# Editing a minibinder against a HicB-like antitoxin

Our target is a protein containing a HicB-like antitoxin domain, from a toxin-antitoxin system, and the sequence we use may be just one domain of it. The site we are looking at spans one face of a helix, the neighbouring strands and a few loop residues.

Here is the target: MERTFNIIIEKGESGYYISEVIGLPGCHTQATTIDELINRTKEAILLYLEVNQEALYPTTQFLELQQIKVTA

And here is our starting minibinder, 85 residues long: SEEERQERKKAVLEMFASIQLIDPKTRKPRTEEEIEKEANEKLEELKDFLELEELEIAYKFILLMSPNNEKVKIMLEEVRKLRAQ

Modelled complex:
């Protein structure tokens, strides 16, 4: 059975990529390439589900990610 | 019991959420060595609580954050051998 997870990918100043999985607190990885980051993120999700299978059944639905500008 | 097993899994999950890959003060990625040190310290606080199942999960998570951690690779192999018995 295939399940979809949404991730946020960021790039640091040193050229590392960091991922966060939306809805799974603490499920994040880093890598030097996007391909390896995606592979590591998949492994992290599977391990996360081993300790929290309720993450397969979220009580909220992902809708969108927006960037909002604020003047300070 | 199943309740105790779920509490141990929750503790592993909370340990993972507490380990930050980006230093909140500097906003820069932490080194693999820094992540390893924090992960080992947090695991030490929990190890009397964990059974072999949760230890294996915790070690696998640490290796995803710190893939060159030879000590944890050895510890994971030992746990897998004990679980195979």
């Amino acid at each position: 059975m295939e399940r979809t997870f949404n991730i946020i990918i960021e790039k640091g100043e040193s050229g590392y990529y960091i991922s966060e999985v939306i809805g799974l607190p603490g499920c994040h990885t880093q890598a030097t390439t996007i391909d390896e980051l995606i592979n590591r993120t998949k492994e992290a999700i599977l391990l996360y589900l081993e300790v929290n299978q309720e993450a397969l059944y979220p009580t909220t639905q992902f809708l969108e990610l927006q960037q909002i500008k604020v003047t300070a | 019991s199943e309740e105790e097993r779920q509490e141990r899994k929750k503790a592993v999950l909370e340990m993972f959420a507490s380990i930050q890959l980006i230093d909140p003060k500097t906003r820069k990625p932490r080194t693999e060595e820094e992540i390893e040190k924090e992960a080992n310290e947090k695991l030490e606080e929990l190890k009397d609580f964990l059974e072999l199942e949760e230890l294996e999960i915790a070690y696998k998570f640490i290796l995803l954050m710190s893939p060159n951690n030879e000590k944890v690779k050895i510890m994971l192999e030992e746990v897998r051998k004990l679980r195979a018995q």

Every structure and binding effect you will meet is computed, not measured. A script chooses the edits, and each candidate is made from the best design so far, the parent, and compared with it.

## K28R

We begin in a binder loop, where K28 only grazes the target's E13, and put in arginine. Relative to the parent, predicted binding stays about the same.

R28 does form a salt bridge with E13. A surface ion pair competes with water, which may be why it adds so little. We keep the starting design.

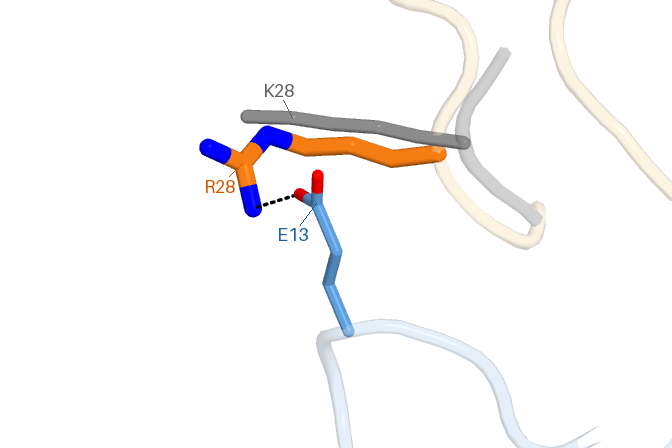
K28R beside the target's E13, with the old side chain in gray, the new one in orange and the target in blue. Throughout, dashed lines are the polar contacts of just the one model drawn; only those that persist from model to model count as bonds in the text.

## P29H

Next door, the binder's P29, which just brushes the target's I18 and Q30, becomes histidine. The sequence containing P29H is predicted to bind more tightly.

H29 packs against the target's G12, E13, Y16 and I18, and hydrogen bonds to Q30 and the backbone of E13. The binder's E32 also gains a hydrogen bond to the target's Y16. A flat ring with polar nitrogens seems to suit this partly greasy, partly polar surface. P29H is carried forward.

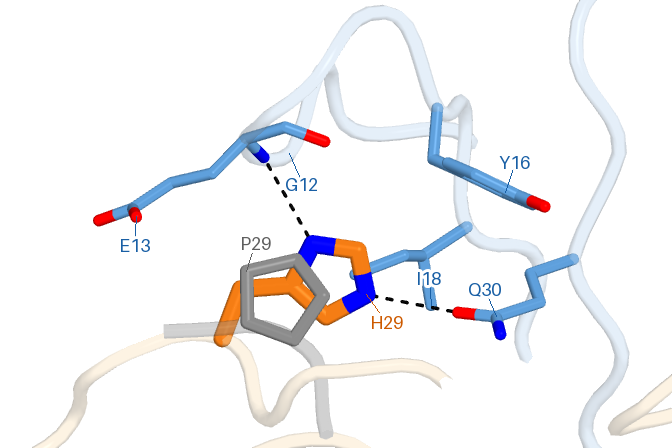
P29H among the target's G12, E13, Y16, I18 and Q30.

## L64F

In the binder's third helix, L64 rests against the target's R40, E43 and A44. This candidate has phenylalanine there. One would expect it to bind about as tightly as the parent.

The ring keeps those neighbours and adds the target's T29 and L47, while its backbone hydrogen bonds to that of Q30. Among other shifts, the binder's L21 loses its contact with T29, so gains and losses may cancel. The parent stays.

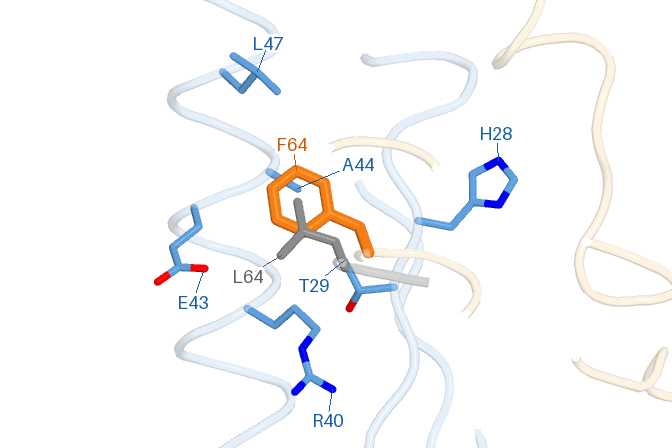
L64F with the target's T29, R40, E43, A44 and L47.

## A17Q

Now to the binder's first helix, where A17, lying against the target's G26, becomes glutamine. Relative to the parent, predicted binding improves.

Q17 still touches G26, and it hydrogen bonds to the target's Y48 and the backbone of P25. The longer amide presumably reaches polar partners that a methyl group cannot use. Elsewhere, the binder's L64 and N68 gain hydrogen bonds to the target's Q30 backbone and Y16, respectively. Our parent is now P29H+A17Q.

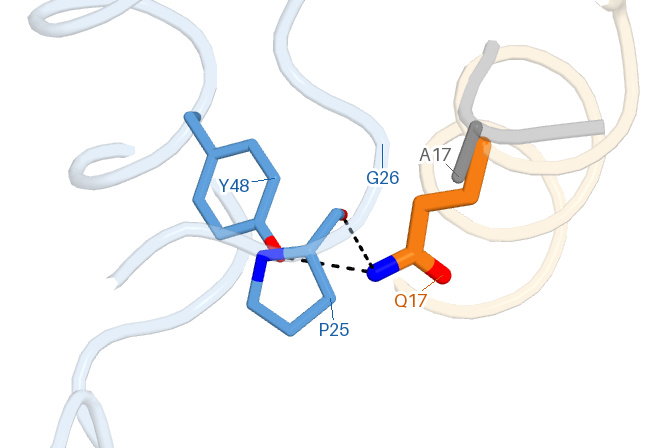
A17Q near the target's P25, G26 and Y48.

## L64Y

In this parent, the binder's L64 touches the target's T29, R40, E43 and A44, with that backbone bond to Q30. It becomes tyrosine, and the resulting sequence is predicted to bind more loosely.

Y64 keeps the backbone bond and the packing against E43 and A44, but gives up T29 and R40. The binder's P67 loses R40 too. Perhaps the hydroxyl is hard to accommodate and shifts the ring. We leave this edit behind.

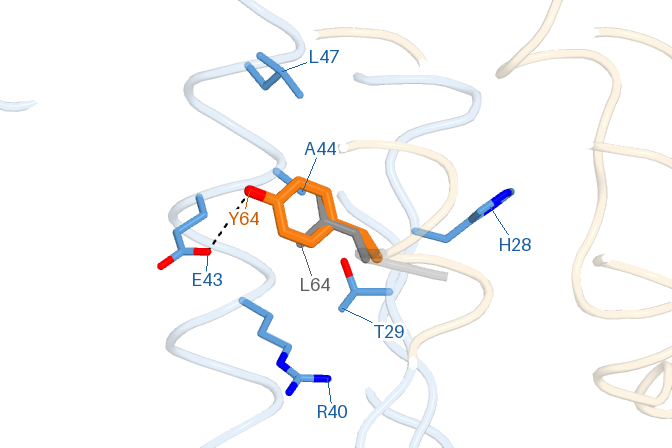
L64Y with the target's T29, R40, E43 and A44.

## L21K

The binder's loop residue L21 lies along the target's strand at H28, T29 and Q30. Put lysine there, and one would expect weaker binding than the parent's.

K21 stays against H28 and T29 and even hydrogen bonds to the T29 backbone. But it leaves Q30, and the binder's H29 lets go of the target's E13. A flexible, charged chain probably seats this loop less well than leucine, which we keep.

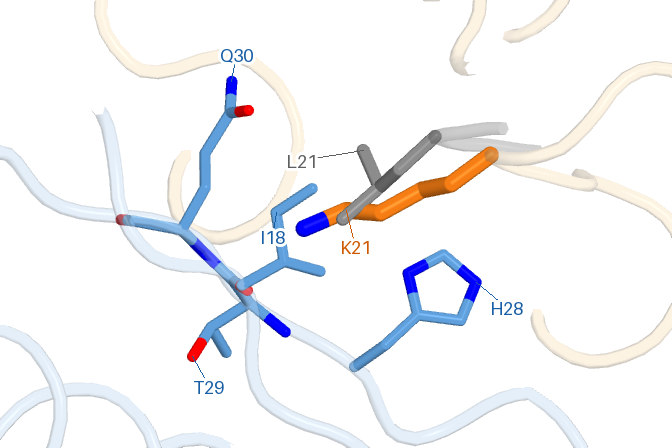
L21K against the target's I18, H28, T29 and Q30.

## E32S

In the binder's second helix, E32 hydrogen bonds to the target's Y16. This edit shortens it to serine. Relative to the parent, modelled binding is essentially unchanged.

Serine hardly reaches Y16, and the binder's N68 loses its bond to that tyrosine as well. These hydrogen bonds apparently contribute little on balance here. The parent is unchanged.

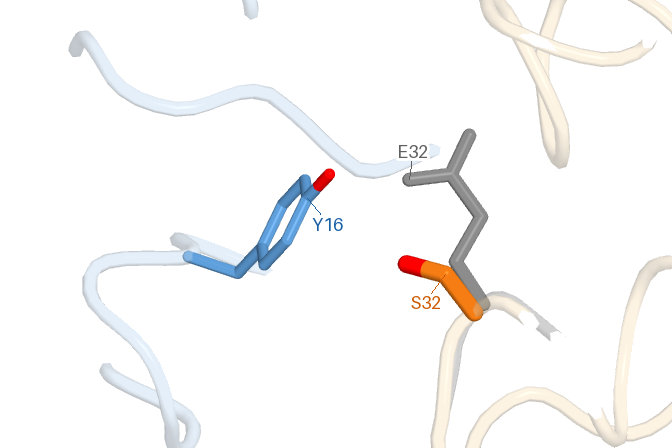
E32S beside the target's Y16.

## L64F on P29H+A17Q

Phenylalanine again replaces the binder's L64, which now touches the target's T29, R40, E43 and A44 and bonds to the Q30 backbone. The sequence containing L64F is predicted to bind more tightly than its parent.

F64 keeps all of those except R40, which the binder's P67 also loses, so the contacts don't explain the gain. The ring may fill the space better once Q17 is present, since A17Q is all that separates this candidate from the earlier, neutral one. Our parent becomes P29H+A17Q+L64F.

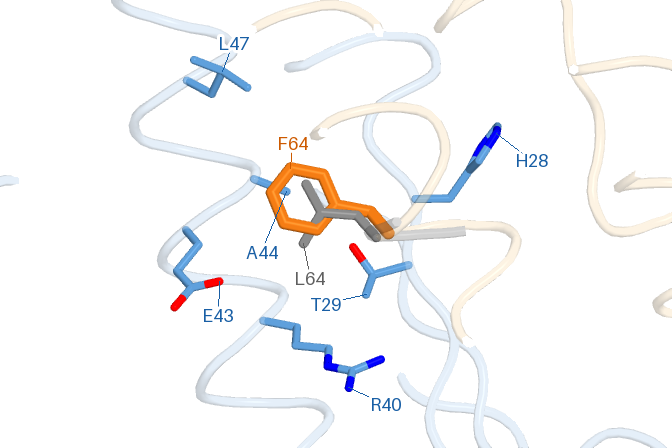
L64F shown with the target's T29, R40, E43 and A44.

## L21F

Back in the binder's loop, L21, against the target's H28, T29 and Q30, becomes phenylalanine. One would expect this variant to bind far more weakly than the parent.

The ring touches the same residues, but look at its surroundings. The binder's I19 loses its backbone hydrogen bond to the target's H28, and the binder's F16 comes off the target's C27. The extra bulk likely displaces the loop, and new contacts along the third helix do not compensate. Leucine stays.

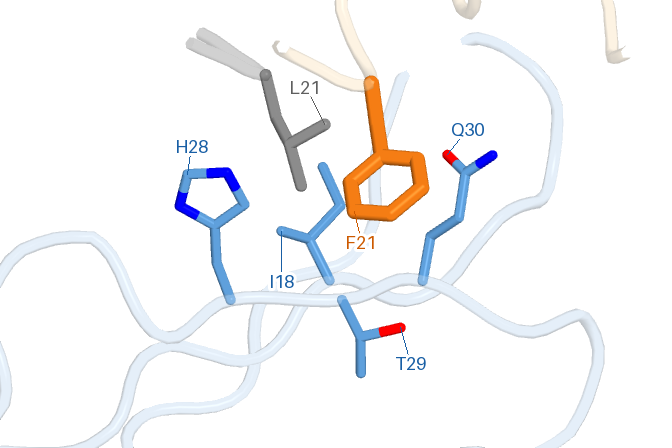
L21F against the target's I18, H28, T29 and Q30.

## L13R

On the binder's first helix, L13 nestles against the target's Y48, V51 and N52. Here it becomes arginine. Relative to the parent, predicted binding deteriorates sharply.

The complex cannot be modelled with confidence, so we have no new contacts to read. A reasonable guess is that a charged group sits badly on the largely nonpolar surface of Y48 and V51. The edit is dropped.

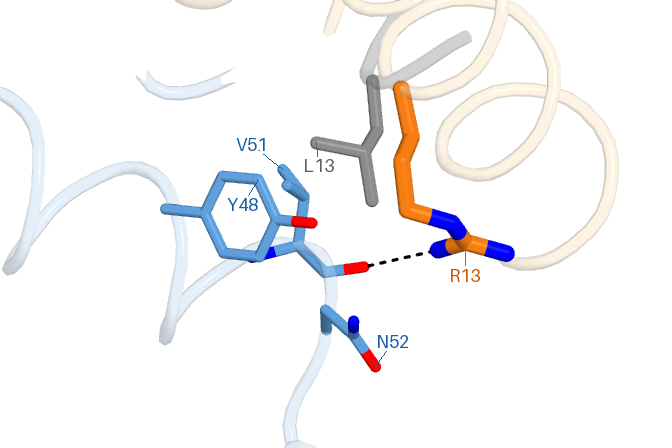
L13R with the target's Y48, V51 and N52.

## K9H

A turn earlier, the binder's K9 leans on the target's V51. The sequence with histidine in its place is predicted to bind much more loosely.

H9 still touches V51, so the local contact tells us little. Farther away, the binder's H29 loses the target's G12 and its bond to the E13 backbone, which suggests that the whole binder settles differently. We keep lysine.

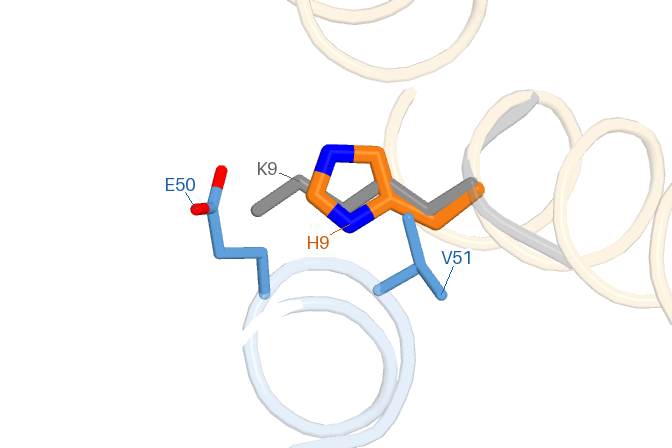
K9H near the target's E50 and V51, with the old binder laid onto the new pose.

## Q20T

The binder's Q20, a loop residue with no lasting target contact, becomes threonine. One would expect this variant to bind more weakly than the parent.

T20 has no lasting contact either, so the contacts offer no explanation. Threonine branches close to the backbone and might alter the loop between the binder's I19 and L21. Glutamine remains.

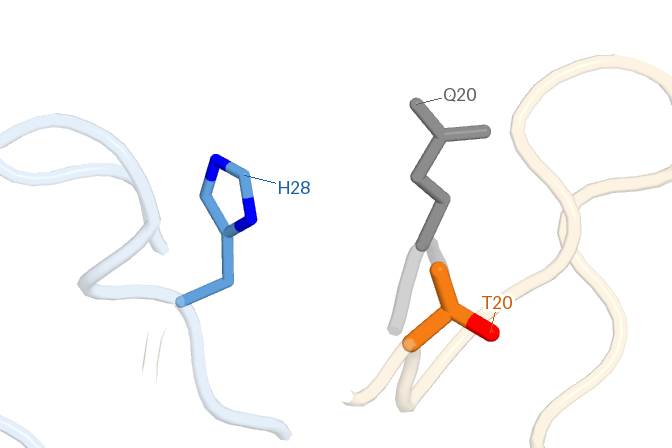
Q20T near the target's H28.

## Y59H

The binder's Y59, in the third helix, also makes no consistent contact with the target. It becomes histidine. Relative to the parent, predicted binding improves.

H59 does not engage the target either, and the gain is unexplained by contacts. It could be an indirect effect on how the binder's helices sit together. The parent is now P29H+A17Q+L64F+Y59H.

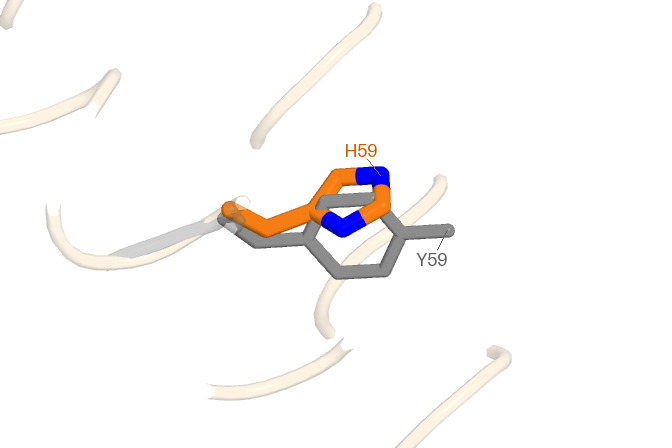
Y59H, with no target residue close enough to be drawn.

## N68D

In the loop after that helix, the binder's N68 hydrogen bonds to the target's Y16. The sequence with aspartate there is predicted to bind far more loosely.

D68 only skims the target's Y16, T32 and R40. Across the interface, the binder's F16 leaves the target's C27 and H28. Remember that E32S also broke the N68 bond, at no evident cost, so the new charge and a shifted pose are likelier causes than that bond alone. We keep asparagine.

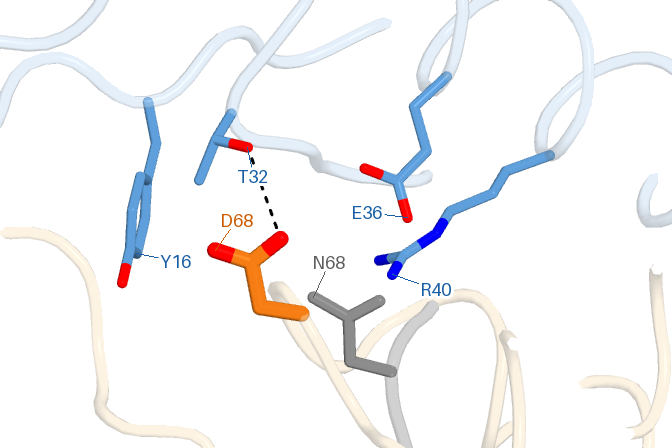
N68D with the target's Y16, T32, E36 and R40, the old binder laid onto the new pose.

## E32Q

The binder's E32, which both rests on and hydrogen bonds to the target's Y16, becomes glutamine. One would expect this variant to bind about as tightly as the parent.

Q32 still lies against Y16 but hydrogen bonds to the target's Q30 instead. Together with the serine result, this suggests that the position has no need of a negative charge. The parent stands.

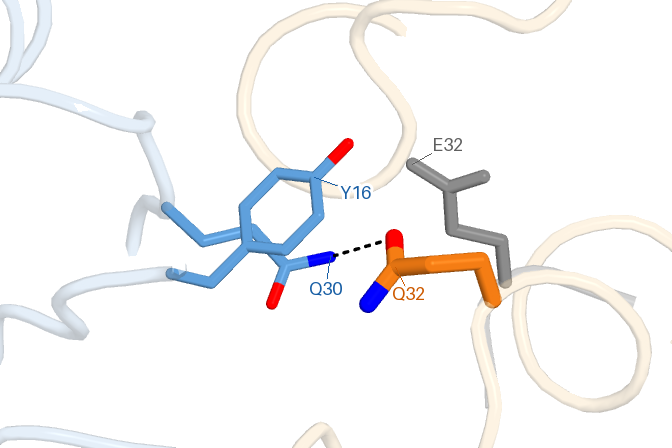
E32Q with the target's Y16 and Q30.

## I57K

In the binder's third helix, I57 sits against the target's L47 and V51. This candidate has lysine there. Relative to the parent, computed binding deteriorates greatly.

No reliable bound arrangement emerges, so we can only infer the reason: leucine and valine side chains offer a charge nothing to replace the water it would give up. The edit is not kept.

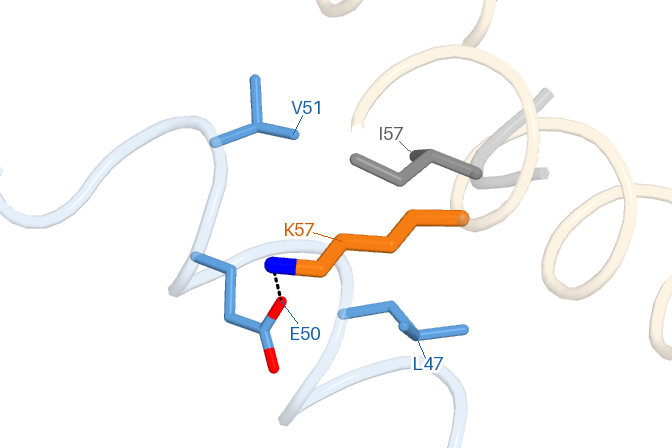
I57K with the target's L47, E50 and V51.

## I57F

Now the same binder isoleucine, on the target's L47 and V51, becomes phenylalanine. The sequence containing I57F is predicted to bind much more loosely.

F57 reaches both residues, but the binder's F16 loses the target's C27, H28 and Y48. The ring may crowd the interface and push F16 out of place. Being hydrophobic is apparently not enough here, and isoleucine stays.

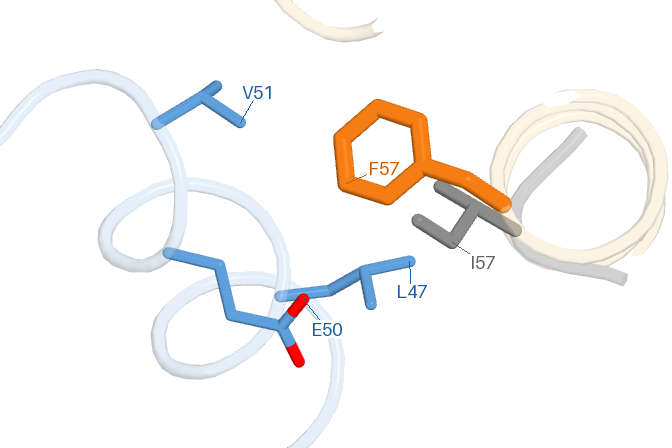
I57F with the target's L47, E50 and V51.

## L21S

The binder's L21, which in this parent covers the target's I18, H28, T29 and Q30, becomes serine. One would expect far weaker binding than the parent's.

S21 retains only Q30, and the backbone bond from the binder's I19 to the target's H28 disappears, as it did with phenylalanine. With charged, larger and smaller replacements all faring worse, leucine's size and nonpolar character both seem to matter. We keep it.

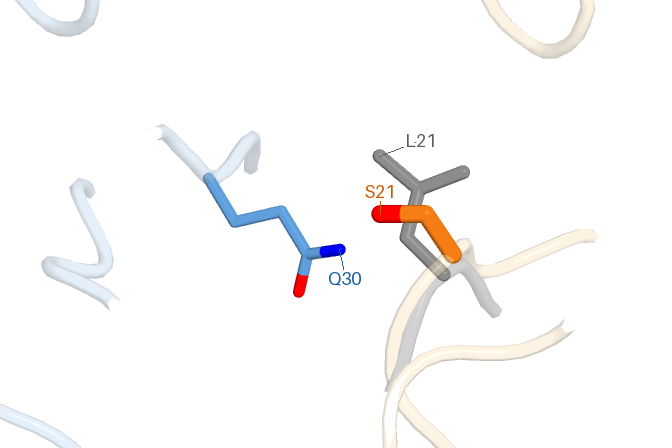
L21S beside the target's Q30, with the old binder laid onto the new pose.

## L13R on P29H+A17Q+L64F+Y59H

Arginine again replaces the binder's L13, which touches the target's Y48, V51 and N52, this time with Y59H present. Relative to the parent, predicted binding deteriorates steeply.

Now we have a structure to read. R13 touches N52 and hydrogen bonds to the V51 backbone, but no longer packs against Y48 or V51, and the binder's F16 slips off the target's C27 and H28. That fits our earlier guess that this patch favors a nonpolar partner. Leucine stays.

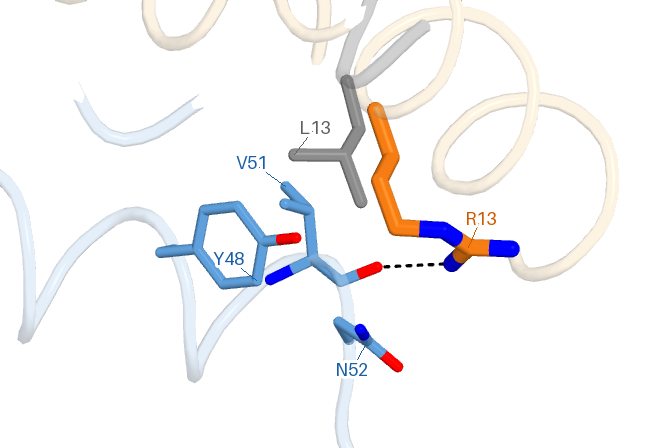
L13R beside the target's Y48, V51 and N52.

## P29H+A17Q+L64F+Y59H

These four edits give our best design, which is predicted to bind far more tightly than the start, with a confidently modelled interface.

Here is its sequence: SEEERQERKKAVLEMFQSIQLIDPKTRKHRTEEEIEKEANEKLEELKDFLELEELEIAHKFILFMSPNNEKVKIMLEEVRKLRAQ

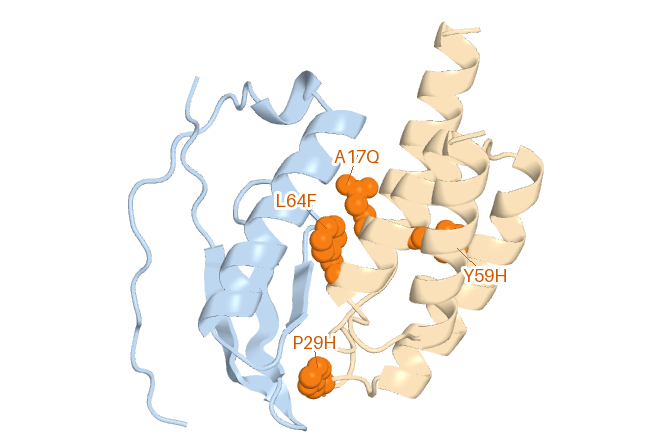
The whole final complex, with the target in pale blue, the binder in pale orange and the side chains that differ from the start as orange spheres.

So what does this target want from a binder? On its helix, around L47, Y48 and V51, the predictions favor well-fitted nonpolar side chains: the binder's L13 and I57, alongside F16 and F61, which were never edited. Along the target's strand from H28 to Q30, they favor leucine at binder position 21, with the backbone hydrogen bond from the binder's I19 intact. At binder position 64, facing the target's T29, E43 and A44, they favor phenylalanine, though only once Q17 is present.

Around that core, the predictions favor polar side chains that both pack and hydrogen bond. Histidine at binder position 29 does this against the target's E13, Y16, I18 and Q30, and glutamine at 17 does it against P25, G26 and Y48. They also prefer the binder's K9, Q20, H59 and N68 to the alternatives tried, for less clear reasons, while positions 28 and 32 tolerate the edits we have seen.

What the predictions disfavor in the binder is a positive charge at 13, 21 or 57, aspartate at 68, a bulky ring at 21 or 57, serine at 21 and tyrosine at 64. Several of the largest predicted losses come with the binder's F16 or I19 losing its hold, sometimes while the edited residue keeps its own contacts, so judge each edit by what happens across the whole interface.